# Design review: a nanobody against a Burkholderiales HEAT repeat protein

The binder covers a mostly helical surface of a HEAT repeat domain-containing protein from Burkholderiales. Acidic residues lie beside a hydrophobic patch, with basic and aromatic side chains on a neighbouring helix and a C-terminal loop at the edge. All structures and changes in binding described here come from computation, not experiment.

Target sequence, possibly a single domain: MTRMDEPKDVAELCAELDDSPTDETRLPLLIELLNLDGHERHEDIVFDLGLLGNPAAIPAIARAVTACFPYMDRWGNRHEFQRKCAYALARIGTPESRAVLEYLARHEDIYLRKCGEEGLSHWPLPFIKR

Starting nanobody: EVQLVESGGGLVQPGGSLRLSCVGSGRLSSKDVMGWYRQAPGQEPEFLARIFGGDRTEYADSVKGRFTISRDLAKSTVYLQMDYLKPEDTAVYYCNAIFYDSFGEAWGQGTQVTVSS

Backbone model:
Amino acid sequence: MTRMDEPKDVAELCAELDDSPTDETRLPLLIELLNLDGHERHEDIVFDLGLLGNPAAIPAIARAVTACFPYMDRWGNRHEFQRKCAYALARIGTPESRAVLEYLARHEDIYLRKCGEEGLSHWPLPFIKR
Amino acid sequence: EVQLVESGGGLVQPGGSLRLSCVGSGRLSSKDVMGWYRQAPGQEPEFLARIFGGDRTEYADSVKGRFTISRDLAKSTVYLQMDYLKPEDTAVYYCNAIFYDSFGEAWGQGTQVTVSS
């Protein structure tokens, strides 16, 4: 038994996610895992949440975009993750998700500002007029 | 950006089969999400099939059991195998890619499928 933060049940949740065949069963697992430490799937999870497009994910994405997950410092993917959070918010495409992007675009942190600005500049996703 | 080009459409009799291909102009990642949609004249676009990372797939109820999505990443190609075609499958078919590592997506120009005697 170890742990530093709260690594319990993460492996079970990841396994359950991998065994879940429907959007209904996947969504709550994705939301829960997005803000948990102890796995390295945050980019994959937030990408999936954007594809699902369900507004229920918005509070979790808004929290995760400013969270610190230590492995991202080792891999160098923190800014890619932040950018994917902005993608997901733009794909969800509701007034609530846009409000989070606007908040990011005024954030004191330069990378969060850039993510918010980029999300707003591609608004709305996934629909692109053809 | 990556451009997508569909091919394999045409005229087919009811009960027949077609295989559509969609070739990307650049390399597609195993984590990109590829899909197929269709639109008949005067109708809204309809989702048909999607393939995710790890080759998990999703199908619309209207085509489940008849259509199969697959891909060959080495050829930057996604396929739609369409079996047991019906006149109501007549439409322009579009492929789509949603990119894992960037904002944006790509759409092809479409290929016509006509199911008629």

Residues are numbered sequentially along each chain, not by an antibody scheme. Initially, the binder's CDR1 pairs K31 with target D44, while binder V33, F52 and I98 cover the patch formed by target F47 and L51. CDR3 extends from target E43 across to Y87 and H122.

Each trial mutates the binder and is compared with the parent sequence, the best design up to that point.

## Trial 1: Y100R

Y100R in CDR3 is predicted to be severely damaging. The tyrosine packs against target E43, D44, F47 and K84 and hydrogen-bonds to both the side chain and backbone of D44. Arginine forms salt bridges with target D44 and D48, but the pose shifts and binder K31 loses its own bridge. Complementary charge apparently cannot replace the ring's fit.

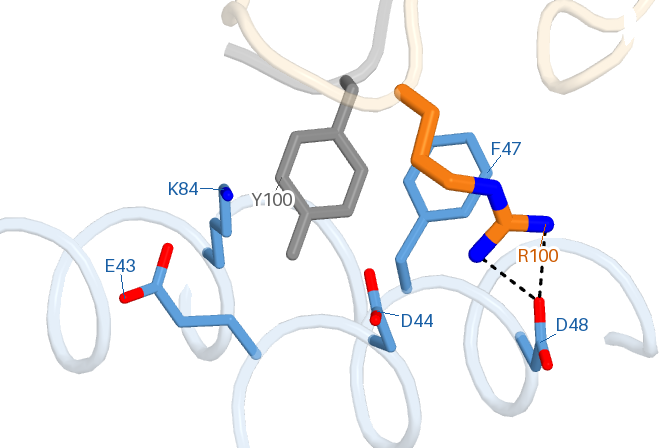
Y100R beside target E43, D44, F47, D48 and K84, with the old side chain gray, the new one orange and target residues blue. Only one of the repeated predictions is pictured each time, with dashes for its possible hydrogen bonds; only those that persist from model to model count as bonds in the text.

## Trial 2: I98V and S102W

With I98V and S102W in CDR3, predicted binding is essentially unchanged, and the parent sequence stays. Valine preserves the hydrophobic contact with target F47 and L51 and also touches F127. Tryptophan loses the serine's backbone hydrogen bond to target Y87 and finds no lasting partner, so its bulk seems to go unused.

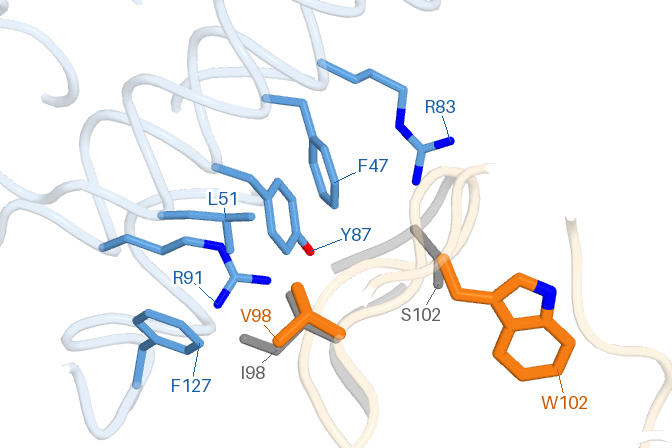
I98V and S102W with target F47, L51, R83, Y87, R91 and F127.

## Trial 3: F52S and I98R

Combining F52S in CDR2 with I98R ranks far worse. Both original side chains rest on target L51, and I98 also on F47. The variant cannot be placed reliably. Shrinking one hydrophobic residue and charging another plausibly leaves the patch poorly covered, though their effects cannot be separated.

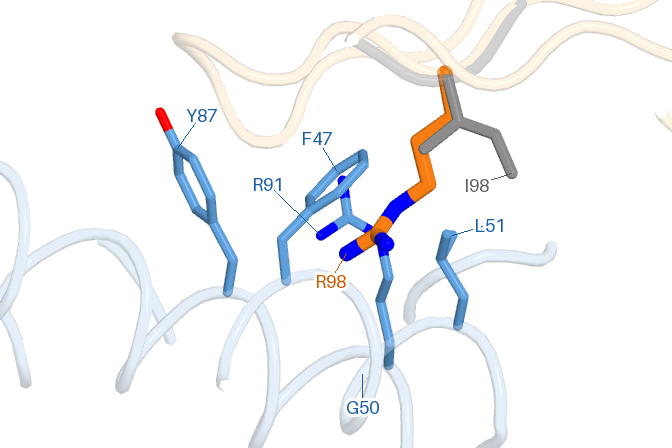
I98R, laid onto the earlier design's pose, near target F47, L51, Y87 and R91.

## Trial 4: Y100M and F103R

Predicted binding is sharply reduced by Y100M and F103R, both in CDR3. The pair removes the tyrosine bonded to target D44 and the phenylalanine lying against target R83, Y87, H122 and L125. No dependable pose emerges. Methionine lacks the tyrosine's hydroxyl and arginine brings charge toward a partly basic helix, so either could be responsible.

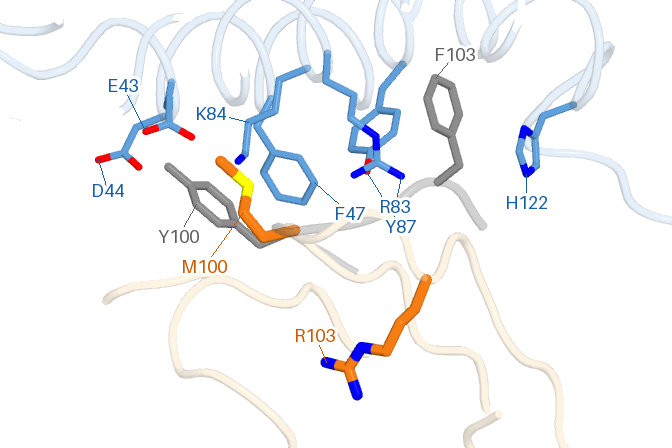
Y100M and F103R, laid onto the earlier design's pose, among target D44, F47, R83, K84, Y87 and H122.

## Trial 5: G53R

G53R in CDR2 improves predicted binding and joins the parent sequence. Glycine makes no consistent contact, whereas arginine packs on target D44 and forms salt bridges with D44 and D48. Binder F103 loses a backbone hydrogen bond to target Y87. Unlike in trial 1, the charge reaches the acidic pair without sacrificing a well-packed side chain, which probably explains the gain.

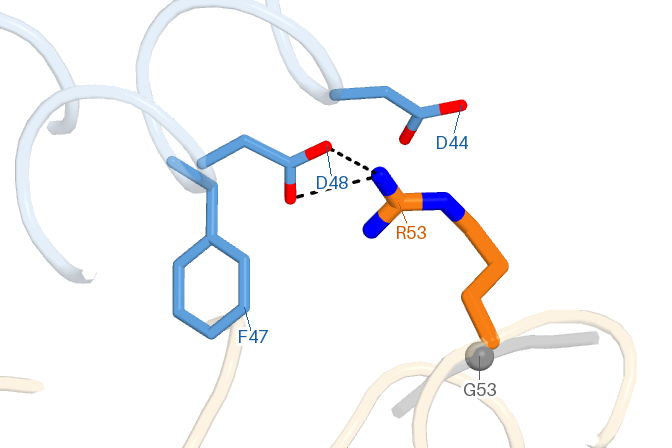
G53R with target D44, F47 and D48.

## Trial 6: R53I and Y100W

Together, R53I and Y100W are predicted to be highly damaging. Isoleucine gives up the salt bridges to target D44 and D48. Tryptophan packs against the same residues as tyrosine but lacks its hydrogen bonds to D44, and binder D101 loses its bridge to target K84. Aromatic packing appears insufficient once these polar links are gone.

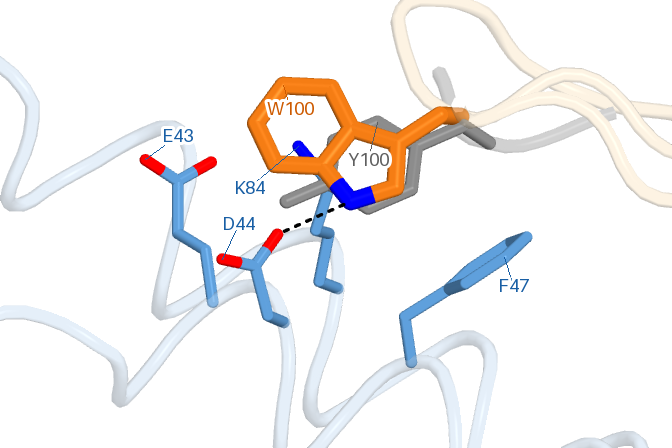
Y100W against target E43, D44, F47 and K84.

## Trial 7: F52Y and F103M

The variant with F52Y and F103M ranks better and becomes the parent sequence. Tyrosine keeps the contact with target L51. As the pose shifts, methionine leaves the phenylalanine's site near target E118, H122 and L125 to pack on F47, K84 and Y87. Binder I98 gains target R91 and the binder's framework F47 meets target R130, although binder D101 loses its salt bridge. A flexible hydrophobic side chain may let CDR3 settle onto the central patch, but neither mutation is tested alone.

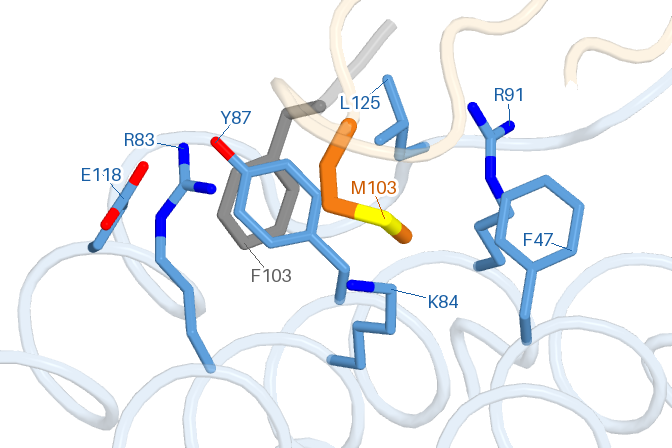
F103M with target F47, R83, K84, Y87, R91, E118 and L125.

## Trial 8: Y100P

Y100P greatly reduces predicted binding. Proline retains contact with target F47 and a backbone hydrogen bond to K84, but loses the bonds to D44 and the rest of the packing. Binder K31 also parts from target D44, and binder I98 from target L51 and R91, suggesting that the tyrosine helps seat its neighbours.

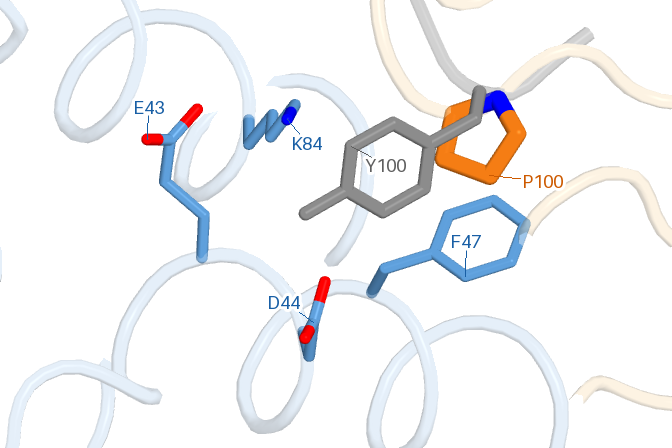
Y100P near target E43, D44, F47 and K84.

## Trial 9: E58D and Y100R

Pairing E58D in CDR2 with Y100R ranks much worse. Aspartate, like glutamate, bridges to target R130 and sits near the like-charged D23. Arginine pairs with target E43 and D44 but brings positive charge close to K84, and binder K31 again loses its bridge. Given trial 1, Y100R is the likelier cause.

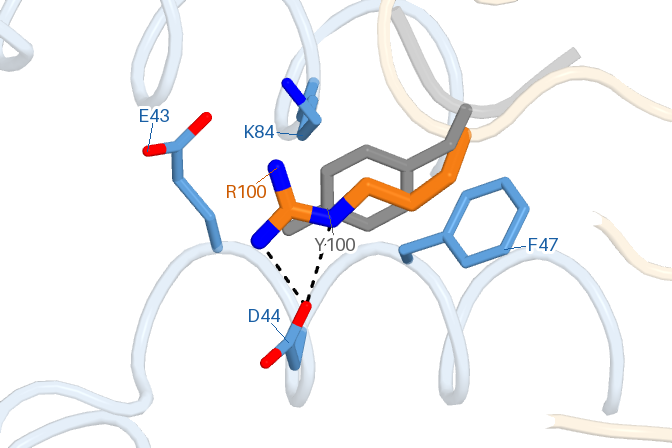
Y100R with target E43, D44, F47 and K84.

## Trial 10: R53Q and S102W

R53Q with S102W is predicted to be very damaging. Neutral glutamine only grazes target D44, the salt bridges to D44 and D48 vanish, and the pose shifts. Tryptophan keeps the backbone hydrogen bond that serine now makes to target R83. Since S102W is part of a tolerated pair in trial 2, the lost charge is the stronger suspect.

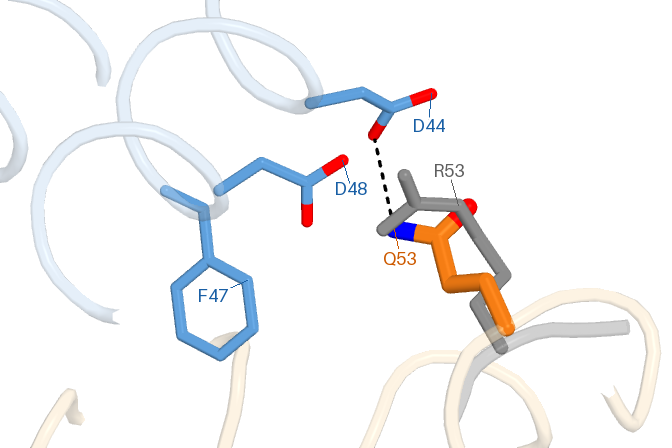
R53Q beside target D44, F47 and D48.

## Trial 11: Y52M and Y100L

Predicted binding is heavily reduced with Y52M and Y100L. Aliphatic side chains replace the rings on target L51 and beside target D44, and the modelled complex has no trustworthy arrangement. Leucine cannot supply the tyrosine's side-chain hydrogen bonding, which may be explanation enough, so the cost of Y52M remains unknown.

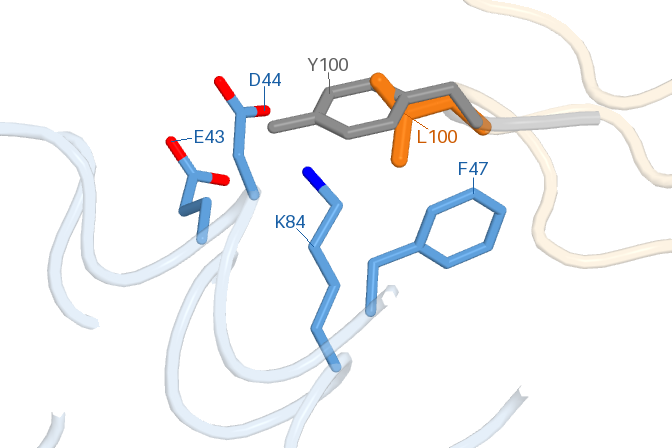
Y100L with target E43, D44, F47 and K84.

## Trial 12: R53S and E58Y

R53S and E58Y are predicted to be tolerated, ranking about level with the parent sequence, which is retained. Serine abandons target D44 and D48. Tyrosine trades the bridge to target R130 for packing on D18 and R26 and hydrogen bonds to the backbone of S20 and T22. These contacts, and relief of like-charge pairings with target R26 and D23, may offset the losses. The pose is different, however, so this says little about R53 in the original orientation.

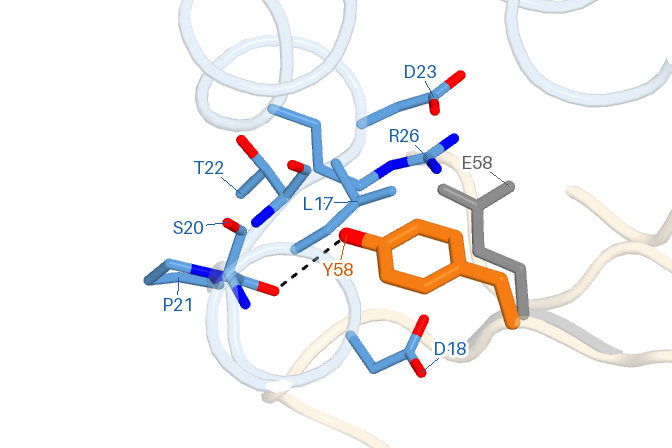
E58Y, with the old binder laid onto the new pose, near target D18, S20, T22, D23 and R26.

## Trial 13: E105K

The CDR3 charge reversal E105K ranks worse. Glutamate forms a salt bridge with target R91, whereas lysine merely brushes L125 and P126. Binder M103 gains a backbone hydrogen bond to target R91, but this apparently does not make up for the lost ion pair.

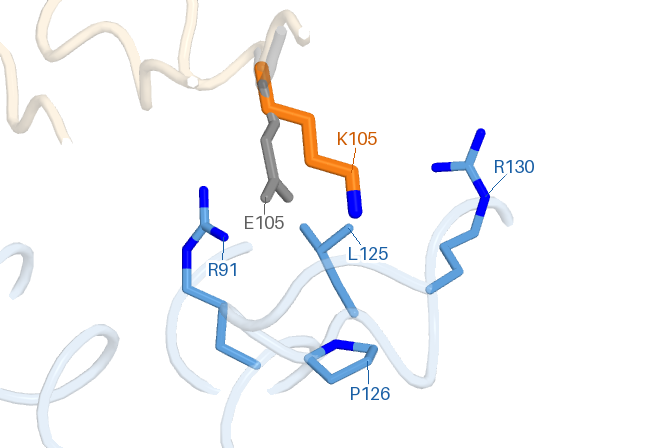
E105K near target R91, L125, P126 and R130.

## Trial 14: R53K and Y100P

With R53K and Y100P, predicted binding is strongly reduced. Both original residues engage target D44, and the variant yields no credible pose. Lysine conserves the positive charge, but Y100P is already very damaging alone, so lysine's suitability cannot be judged.

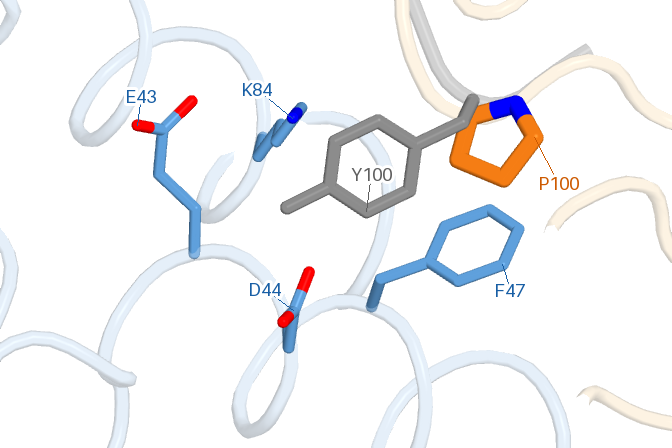
Y100P with target E43, D44, F47 and K84.

## Trial 15: R50A and M103L

R50A in CDR2 plus M103L is predicted to be advantageous, and both enter the parent sequence. Leucine keeps the methionine's packing on target F47, K84 and Y87 and adds R83. Alanine surrenders the arginine's contacts with target F127 and I128. Binder V33 and Y52 now reach target F127 and binder E58 meets target K129, while binder V33 and I98 leave target L51. Removing a long cation may let the target's basic tail settle closer, though the gain could come from either mutation.

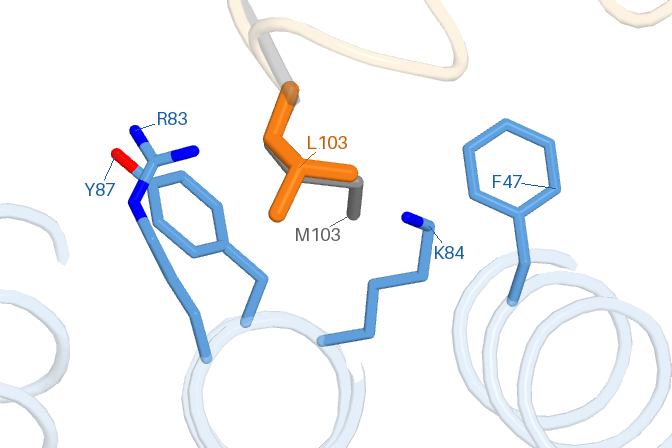
M103L against target F47, R83, K84 and Y87.

## Trial 16: S102G

S102G ranks far worse. The backbone hydrogen bond moves from target R83 to Y87, and binder V33 loses target F127. Binder D101 regains its bridge to target K84 but approaches the like-charged E80. These changes hardly explain so large a drop; glycine may make CDR3 too flexible.

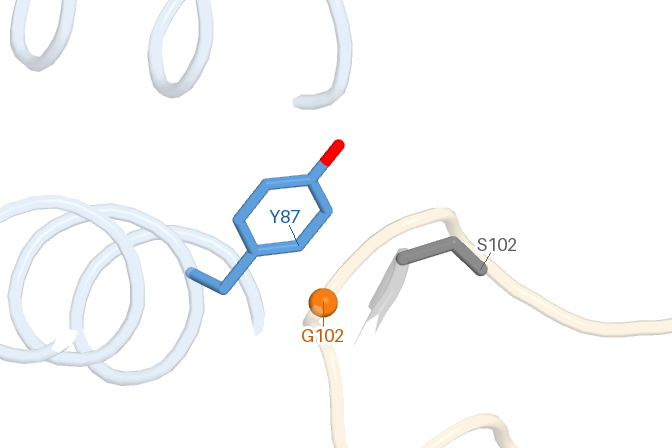
S102G, with the old binder laid onto the new pose, beside target Y87.

## Trial 17: R56L and E105Q

Predicted binding is reduced by R56L in CDR2 with E105Q. Leucine removes a positive charge near target R26 and packs on S20. Glutamine loses the glutamate's now marginal contact with target R91 and L125. Elsewhere, binder R53 loses its bridge to target D44, which may outweigh any relief of repulsion. The parent sequence is kept.

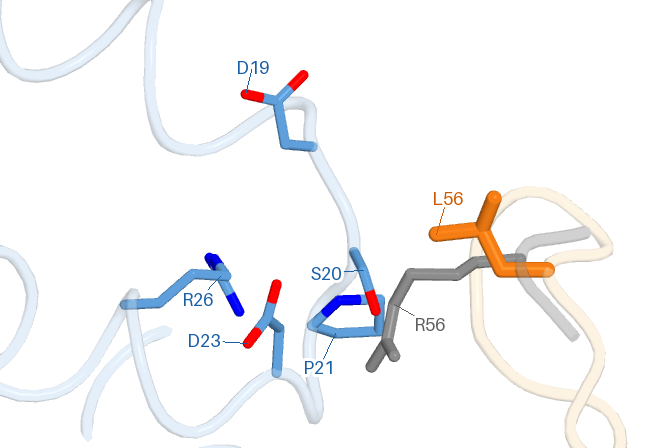
R56L near target D19, S20, P21, D23 and R26.

## What the target wants

The best design is the one from trial 15, carrying R50A, F52Y, G53R and F103L. It ranks far better than the starting nanobody, and its interface is predicted with confidence.

Final sequence: EVQLVESGGGLVQPGGSLRLSCVGSGRLSSKDVMGWYRQAPGQEPEFLAAIYRGDRTEYADSVKGRFTISRDLAKSTVYLQMDYLKPEDTAVYYCNAIFYDSLGEAWGQGTQVTVSS

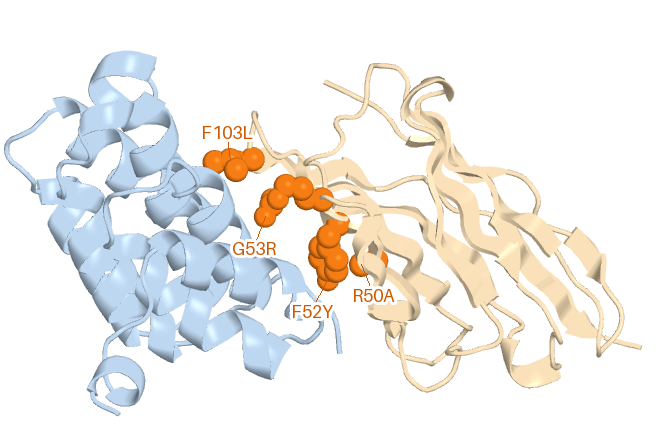
The whole final complex, with the target pale blue, the binder pale orange and side chains that differ from the start shown as orange spheres.

The predictions favor tyrosine at binder position 100, where it combines packing on target E43, F47 and K84 with hydrogen bonds to D44. Every variant replacing it ranks far worse, although only arginine and proline are tested alone. Positive charge is favored alongside it, with binder K31 and R53 pairing with target D44, and R53 also with D48.

Target F47, L51 and F127 suit hydrophobic cover: valine at binder position 33, an aromatic ring at 52, and isoleucine or perhaps valine at 98. Position 103 does best with an aliphatic side chain against target F47, K84 and Y87. Alanine at 50 accompanies a good modelled fit to the target's tail, where binder Y37 contacts target I128 and binder E58 pairs with target K129.

The predictions argue against glycine at binder position 102 and lysine at 105. On the weaker evidence of paired mutations, they also discourage arginine at 98 or 103 and, in this pose, a neutral residue at 53.